Q: What is the target here, and what are the two starting sequences?

A: The target is a lipoyl-binding domain-containing protein from Thermodesulfobacteriota, and the sequence shown may be one domain of it. Domains of this family typically carry a lipoyl group on a lysine and pass reaction intermediates between enzyme active sites. The binder is a 94-residue minibinder.

Target sequence: MITLIQVPRHAAGLMNRVPKKIRRIILIEWLKKDGEPVDDGEPVVVLNTVKASIEMVSEASGHTFHLLKVGDRVVVGDILGVVADNRAEFLEYKKHNLNNLV
Starting binder sequence: ERIARAIVRFMYDINARTPSDRSPRRYDDGEEIYRRTFRDGDIRYTLRLLRDRDRDRDRRWTLIIDEGYVSRPRPRQRWIFQGVSDRNARRLRQ

Computed backbone of the complex, before any changes:
């Protein structure tokens, strides 16, 4: 199963506005290597905004695969990577979504 | 609903700065002096305020906000504000 690692919405479900300062979001660090196993609840990636660091956790168990790299600027909704059962499943995801082919 | 909006508004007003080129380090090794859990519908917010140990000018604070589903034991994401001023720290405790 593919689980997305996606730039989070500010204040889940209650805020319809994204402050201008938070729109400058940078992928600062992957805490899991490309292909590395991950458990549900483990931190996987860190994003920096102007004011805060955001440490995101995996919502599934599997293997972490990267779509974006350290240093990339991102916006709300961008898919940073996925948690997948294996590399074959990840490659199938990439094939169908095309915009993430290297 | 009202609690989540207040938390977000406070986050927006904090005078904190994150270096653009590095992950936070040693952000949780200070003395925790405030911890409060709030619930807004299905979302749980846990706020932790820690006194920074290595400051010699002005006292500075680290604010950690964990956001997660009430139904799950672990948060979805952790927001880390470093260099929080005494003024902002006092507001949080009010």
């Amino acid at each position: 199963m593919i689980t997305l690692i996606q730039v989070p919405r500010h204040a889940a479900g209650l805020m319809n506005r994204v402050p201008k300062k938070i729109r400058r979001i940078i992928l600062i660090e992957w805490l899991k290597k490309d292909g590395e196993p991950v458990d549900d609840g483990e931190p996987v990636v860190v994003l920096n905004t102007v004011k805060a660091s955001i440490e995101m956790v995996s919502e599934a168990s599997g293997h972490t695969f990267h779509l974006l790299k350290v240093g990339d600027r991102v916006v709300v909704g961008d898919i940073l990577g996925v948690v997948a059962d294996n590399r074959a499943e990840f490659l199938e995801y990439k094939k169908h979504n095309l915009n993430n082919l290297v | 609903e009202r609690i989540a909006r207040a938390i977000v508004r406070f986050m927006y007003d904090i005078n904190a700065r994150t270096p653009s080129d590095r992950s936070p380090r040693r952000y949780d090794d200070g003395e925790e002096i405030y911890r409060r859990t709030f619930r807004d519908g299905d979302i749980r917010y846990t706020l932790r305020l820690l006194r920074d140990r290595d400051r010699d000018r002005d006292r500075r604070w680290t604010l950690i906000i964990d956001e997660g589903y009430v139904s799950r034991p672990r948060p979805r994401q952790r927001w880390i504000f470093q260099g929080v001023s005494d003024r902002n720290a006092r507001r949080l405790r009010q």

Every structure and every outcome we discuss is a model's computed view of the interface, not a laboratory measurement.

Q: What does the site look like?

A: It is mixed. The target offers greasy patches (L14, V50, I54, V57), acids (E29, D40, E55, E59), bases (R9, R17, K51) and a histidine, H10. The starting binder meets it mainly with the end of helix 1 and the loop after it, around residues 12 to 24, and with strand 4, residues 76 to 81, which pairs backbone to backbone with target S53, E55 and V57.

Q: Start on strand 4. What does the mutation R78Y do to predicted affinity for the target?

A: Binder R78 pairs through its backbone with target E55. The prediction is that R78Y lowers affinity, so the working design stays as it is. Y78 keeps the backbone pairing and even packs against V57. The contacts alone don't explain the loss, though giving up a positive charge near acidic E55 may be part of it.

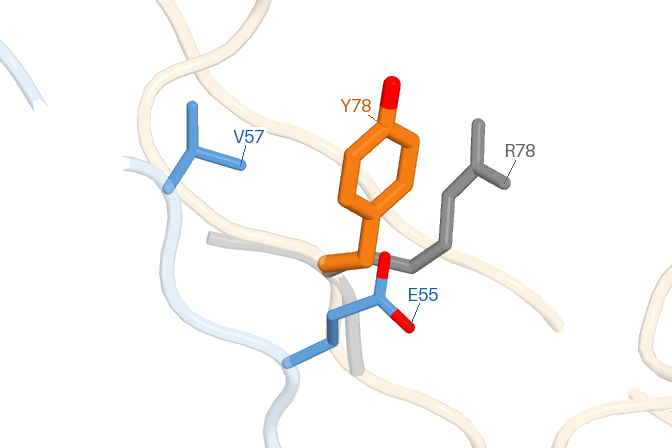
R78Y, with the old side chain in gray, the new one in orange and target residues E55 and V57 in blue. Throughout, dashed lines are the polar contacts of just the one model drawn; the description keeps to bonds found in a majority of the models.

Q: Next is S20V/S23T/Y27F/R74I. A colleague expects this candidate to be predicted a poorer binder than the working design. Is that so?

A: First, the old contacts: binder S20 lies close to target I28 and N48 without a firm hold, S23 hydrogen-bonds to E29, Y27 skims E55, and R74 packs against G41. Your colleague is right: predicted binding is weaker, and the candidate is dropped. Yet V20 now packs on I26 and makes a backbone hydrogen bond to N48, T23 keeps its bond to E29 and packs there too, and Y12 reaches L14. F27 and I74 touch what their predecessors touched. These contacts don't explain the result, and four mutations together can't be told apart.

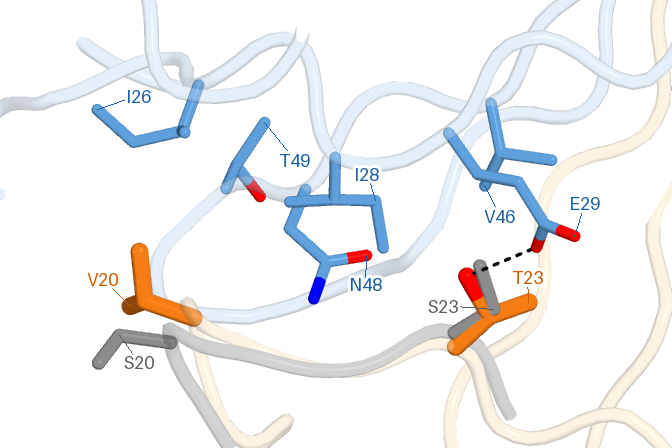
S20V and S23T, drawn with target residues I26, I28, E29, V46, N48 and T49.

Q: How would you rate S20V/P24F?

A: S20 is the same lightly placed serine, and binder P24 packs on target S53. Harmful, most likely, by the prediction; the working design is unchanged. F24 packs on V46 and S53 and gains a backbone hydrogen bond to E29, but V20 finds no stable partner. S23 loses its bond to E29, and R76 loses its backbone pairing with V57. The bulky ring may disturb its neighbors, though the pair doesn't isolate it.

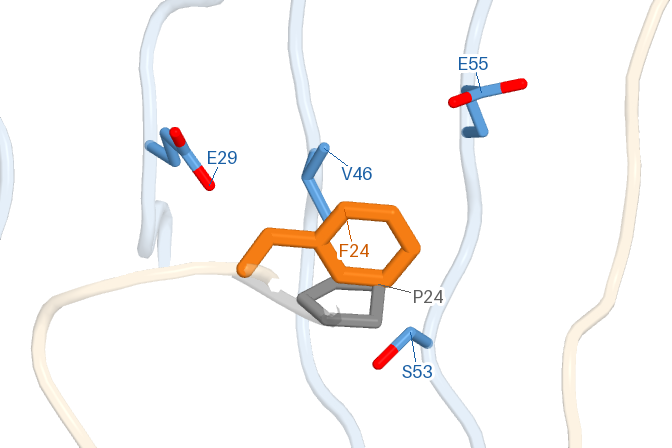
P24F, with the old binder laid onto the new pose and target residues E29, V46, S53 and E55 shown.

Q: Is the S23Y/D40K candidate predicted to be worse at binding than the working design? I mean the binder's own D40.

A: Binder S23 hydrogen-bonds to target E29, while binder D40 touches nothing on the target. No, the two designs are predicted to be comparable, so the mutations aren't carried forward. Y23 trades the bond to E29 for one to E55 and packs on L31 and V46. Y12 gains G13 and L14, and T18 gains V50, while P24 lets go of S53. K40 is as idle as the aspartate was. Gains and losses may simply balance.

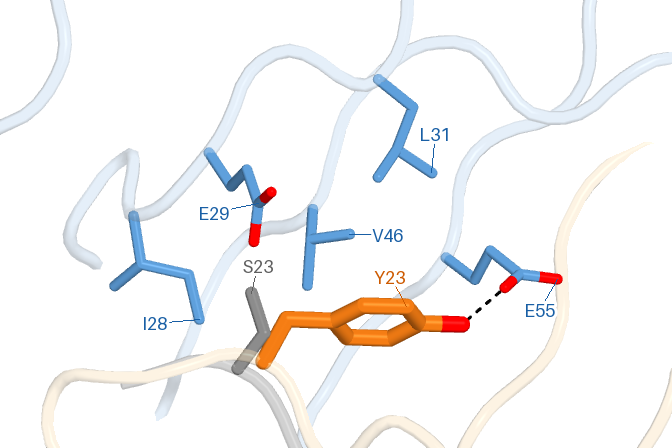
S23Y, drawn with target residues I28, E29, L31, V46 and E55.

Q: What does R5W do to predicted affinity?

A: Binder R5, on helix 1, has no lasting contact with the target. The prediction leaves affinity unchanged, and the working design stays. W5 only skims target R17, although T18 picks up a side-chain hydrogen bond to the backbone of T49. A position this loosely engaged probably has little to gain or lose.

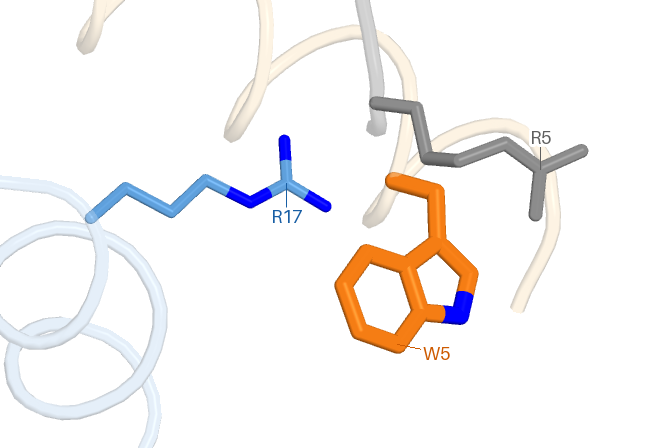
R5W, drawn with target residue R17.

Q: My colleague says P19T/Y27N/D40F/W79T has poorer predicted binding than the working design. Do you agree?

A: Binder P19 makes a backbone hydrogen bond to target N48, Y27 brushes E55, binder D40 is idle, and W79 packs on I54. Yes, and by a wide margin in the prediction, so the candidate is rejected. T19 merely sits near N48, N27 and F40 touch nothing, and T79 has only slight contact with A52, S53 and I54. R74 also leaves G41, while T18 gains the backbone of T49. Losing the large aromatic surface at 79 is a plausible cause, but the four mutations can't be separated.

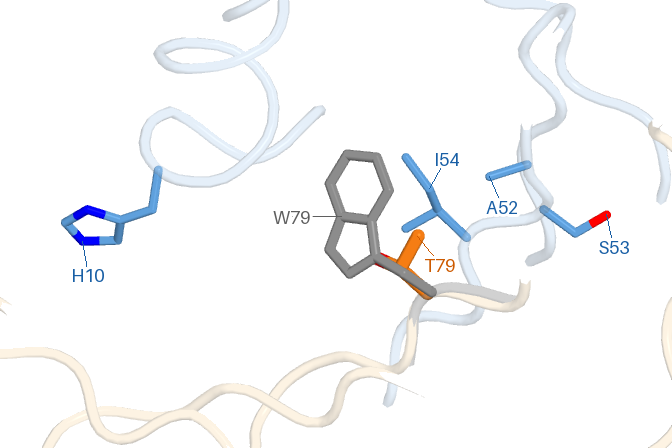
W79T, drawn with target residues H10, A52, S53 and I54.

Q: Rate V8L/Y12D/A16Y/T18E as a change to the binder.

A: V8 is idle. Y12 packs on the target's P19 and makes a backbone hydrogen bond to K51. A16 grazes V50 and K51. T18 is busier: it packs on N48 and A52, pairs by backbone with V50, and bonds through its side chain to the backbone of K51 and A52. Harmful, most likely, is the predicted verdict, and the working design holds. D12 keeps the backbone bond and adds a salt bridge to K51, Y16 packs on V18, I22, V50 and K51, and L8 comes near L14. Binder D13 forms a salt bridge with target R17, and binder P19 packs on V50. E18, however, touches nothing. The contacts don't settle which change does the harm.

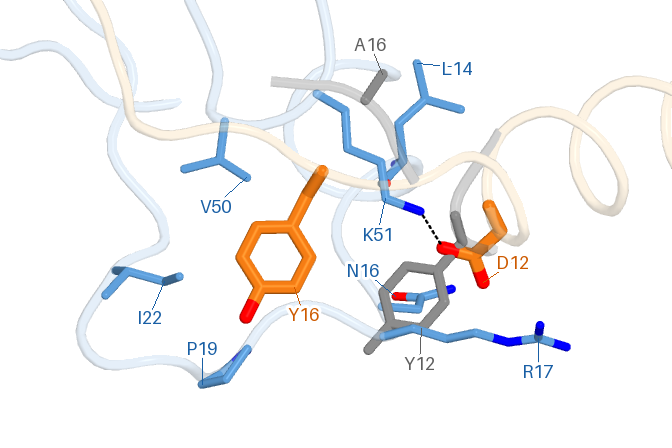
Y12D and A16Y, drawn with target residues L14, N16, R17, P19, I22, V50 and K51.

Q: Is T18Y, on its own, predicted to be worse than the working design?

A: It replaces that same well-connected threonine. No, the two are predicted to be comparable, and the threonine stays. Y18 gives up the listed hydrogen bonds and packs on V50 instead. The larger aromatic surface may make up for the lost polar contacts.

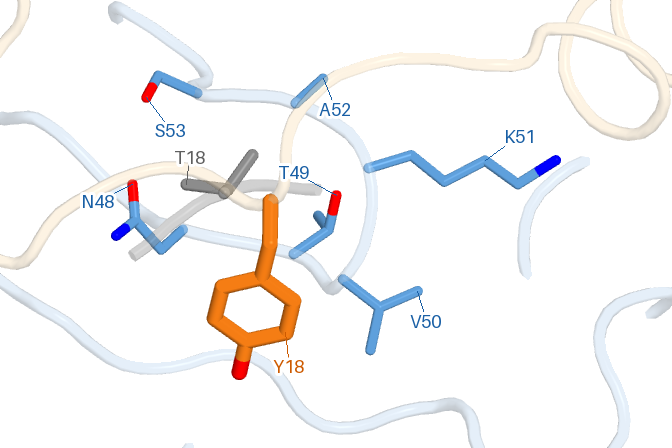
T18Y, drawn with target residues N48, T49, V50, K51, A52 and S53.

Q: What does R76Y do to predicted affinity?

A: R76 pairs by backbone with target V57 and forms a salt bridge with E59. The prediction is that R76Y raises affinity, and it becomes the working design. Y76 keeps the backbone pairing, packs on P8 and E59, and hydrogen-bonds to H10. On helix 1, A4 and V8 now pack on target R17 and I7 on L14, while Q77 loses P8. The new packing may more than repay the lost salt bridge.

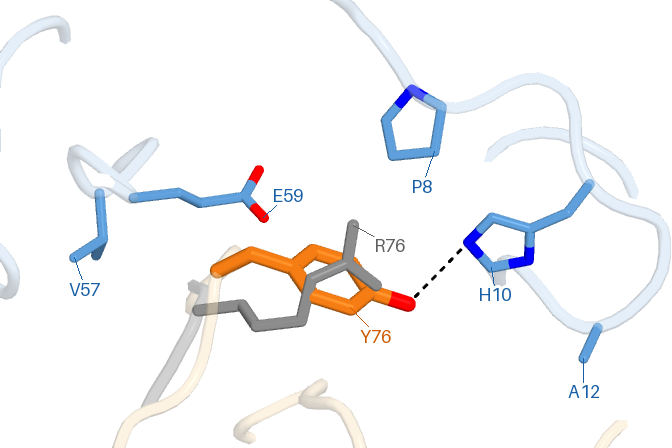
R76Y, drawn with target residues P8, H10, A12, V57 and E59.

Q: From that design, consider A6R/Y76A. Is its predicted binding poorer, as my colleague believes?

A: A6 touches nothing, and Y76 has the contacts just described. No, its predicted affinity is higher, so both mutations are carried forward. That is surprising on contacts alone: A76 keeps only the backbone pairing with V57, and R6 has no partner. Q77 regains P8, but I7 loses L14, I43 loses H10, and Y45 loses a hydrogen bond to the backbone of target A12. The contacts don't explain the gain, and the two mutations aren't separated. Still, the tyrosine's side chain is evidently not essential in the model.

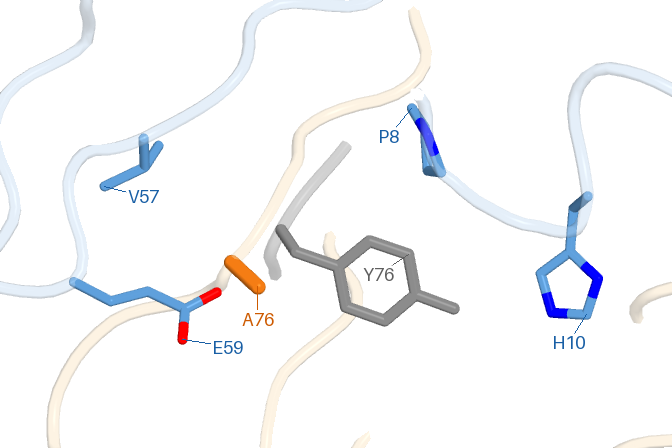
Y76A, drawn with target residues P8, H10, V57 and E59.

Q: Rate D13E/S23H/E67L/W79S.

A: D13 lies near target K51, S23 bonds to E29 and packs on V46, and E67 hydrogen-bonds to H10. W79 now packs on H10, A11, L14 and I54. Harmful, most likely, and severely so in the prediction; the working design stays. H23 does well for contacts, packing on V46 and E55 and bonding to S53 and E55, and L67 packs on H10, as does I43. But E13 touches nothing, T18 loses its bond to the backbone of V50, and S79 barely reaches A52, S53 and I54. Losing the tryptophan's greasy surface is again a likely contributor, though not an isolated one.

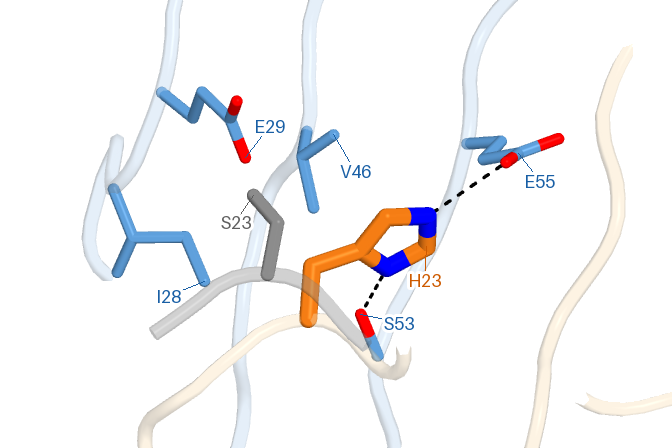
S23H, drawn with target residues I28, E29, V46, S53 and E55.

Q: Is F10L/Y12A/W79Y/S85N predicted to be worse than the working design?

A: F10 and S85 have no target contact. Y12 packs on L14 and makes its backbone bond to K51, and W79 covers H10, A11, L14 and I54. No, it is predicted to be better, and all four mutations are carried forward. Y79 still packs on H10, L14 and I54, and A12 keeps the backbone bond. V8 gains G13, M11 gains H10, and Y45 hydrogen-bonds to H10, while Y27 and I80 lose their packing on E55. L10 and N85 remain idle. Keeping an aromatic at 79 fits the result, but no single mutation earns the credit.

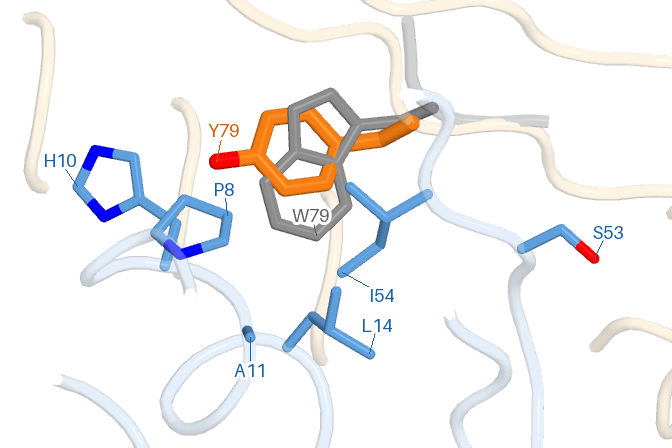
W79Y, drawn with target residues P8, H10, A11, L14, S53 and I54.

Q: What does R17Y/F81M, both in the binder, do to predicted affinity?

A: Binder R17 skims target K51, and F81 packs on K51 and A52. The pair is predicted to lower affinity greatly, so the working design stands. M81 keeps its packing, and Y17 lightly meets R24, V50 and K51. T18 gains contacts with R24, N48 and T49 but leaves V50. M11, meanwhile, loses both its packing on H10 and its backbone bond to K51, which may account for part of the drop.

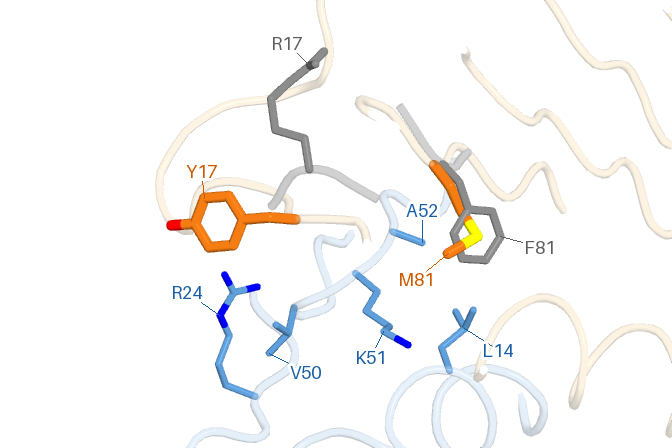
R17Y and F81M, drawn with target residues L14, R24, V50, K51 and A52.

Q: And E1W/I14W/Y45H/E67W: is its predicted binding poorer, as my colleague expects?

A: E1 forms a salt bridge with target R9, I14 makes a backbone hydrogen bond to K51, and Y45 and E67 each hydrogen-bond to H10. Yes, far poorer in the prediction, and it is set aside. W1 and H45 touch nothing, W14 only nears K51, and W67 swaps its bond for packing on H10. F81 gains L14, but V8 loses H10 and G13, and M11 loses H10. Swapping charged and polar partners for bulk probably hurts here, though the four aren't separated.

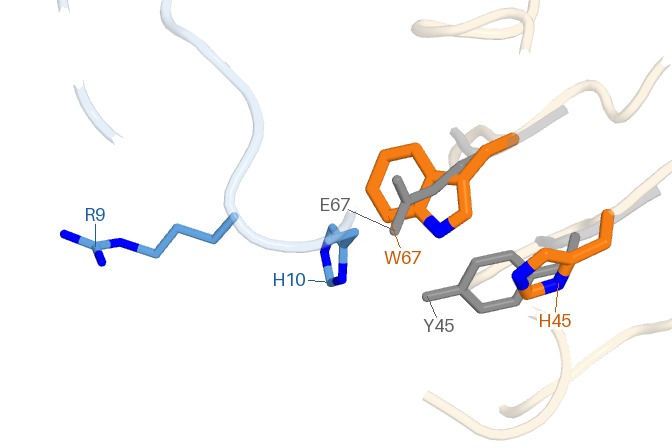
Y45H and E67W, drawn with target residues R9 and H10.

Q: Rate P19A, in the binder.

A: Binder P19 now packs on target N48, K51 and A52. Harmful, most likely, says the prediction, so the proline stays. A19 makes a backbone hydrogen bond to N48 but loses the packing. T18 gains N48, T49 and a backbone pairing with V50, yet gives up its packing there; S20 loses its backbone bond to N48, and S23 leaves V46. This mutation stands alone, and the smaller side chain's lost packing is a reasonable explanation.

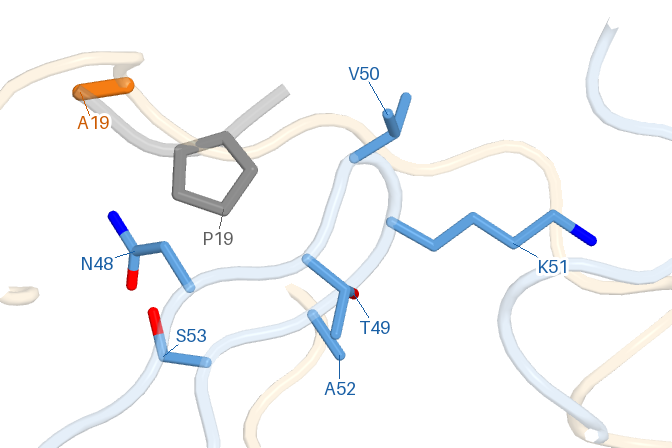
P19A, drawn with target residues N48, T49, V50, K51, A52 and S53.

Q: Is A16D/Y69F predicted to be worse than the working design?

A: A16 sits near target K51, and Y69 near E59, neither firmly. Yes, much worse by prediction, and neither mutation is kept. D16 does form a salt bridge with K51, and R25 forms one with E29, but F69 touches nothing. M11 again loses H10 and its backbone bond to K51, and T18 loses its bond to the backbone of V50. The new charge pairs apparently don't make up for those losses.

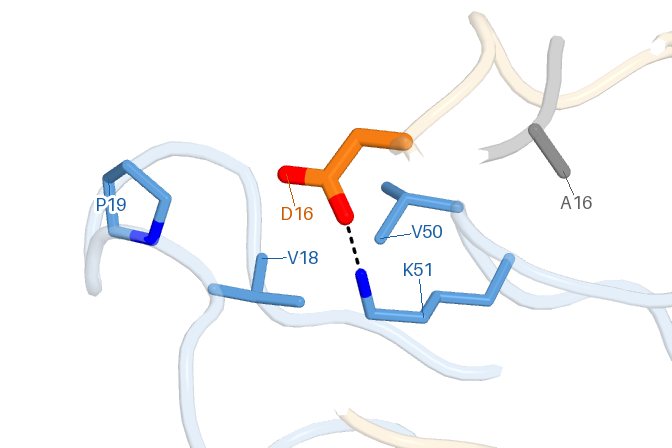
A16D, with the old binder laid onto the new pose and target residues V18, P19, V50 and K51 shown.

Q: What does A12M/S20R/R72M/R74Y do to predicted affinity?

A: A12 and S20 make backbone hydrogen bonds to K51 and N48, respectively. R72 forms a salt bridge with target D40, bonds to the backbone of E59 and packs on it, and R74 packs on G41. The prediction is that the set lowers affinity, so the working design remains. M12 keeps its backbone bond and packs on N16 and R17, and Y74 bonds to D40 and packs on D40, G41 and V57. T18 gains N48, T49 and V50's backbone. But M72 touches nothing, R20 lies close to the like-charged R24 and R73 of the target, and V8 and M11 lose their packing on H10. Charge offers one reading, a lost salt bridge plus a new repulsion, but the set can't be split.

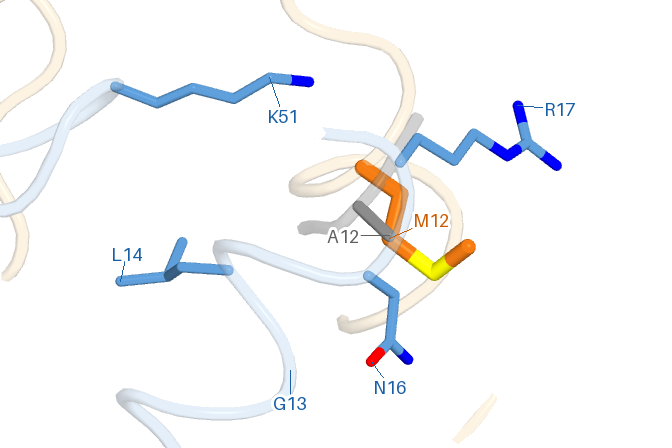
A12M, drawn with target residues G13, L14, N16, R17 and K51.

Q: Which design comes out best overall?

A: The one carrying A6R/F10L/Y12A/R76A/W79Y/S85N relative to the start. Its predicted affinity is far higher than the starting design's, with a confidently modelled interface.

Final binder sequence: ERIARRIVRLMADINARTPSDRSPRRYDDGEEIYRRTFRDGDIRYTLRLLRDRDRDRDRRWTLIIDEGYVSRPRPAQRYIFQGVNDRNARRLRQ

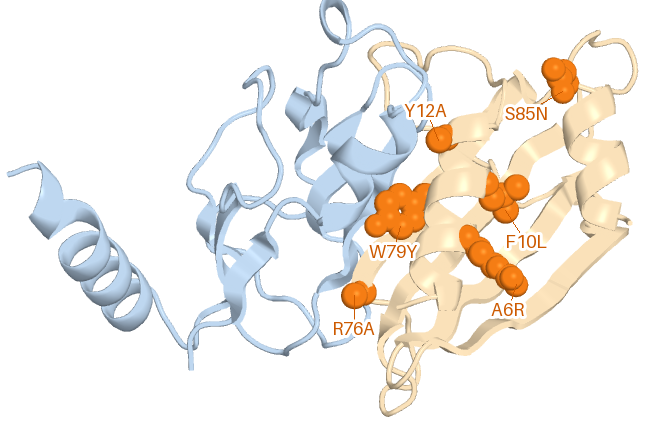
The whole final complex, with the target in pale blue, the binder in pale orange and the side chains that differ from the start as orange spheres.

Q: So what does this target want from a binder?

A: The predictions favor an aromatic at 79, lying on H10, L14 and I54; tryptophan and tyrosine both appear in designs that rank well, while threonine and serine appear only in sets that fall far behind. Beside it, 76 seems to need its backbone pairing with V57 more than any particular side chain, since alanine serves in the best design. Arginine is favored at 78, where tyrosine alone costs predicted affinity.

On the other side of the interface, proline at 19 is worth keeping for its packing on N48, K51 and A52. M11 should probably stay free to reach H10 and K51, and a small residue at 12 is compatible with that. Position 18 accepts threonine or tyrosine, and 23 seems tolerant of tyrosine.

Around the rim, matching charge and polarity looks sensible: E1 toward R9, E67 and Y45 toward H10, R72 toward D40. The evidence there comes from grouped mutations, so it is suggestive only. What the predictions advise against is shrinking 79, trading those polar partners for bulk, or, more tentatively, placing positive charge near R24 and R73. They also caution against counting contacts: several candidates gain a salt bridge or new packing and still rank lower.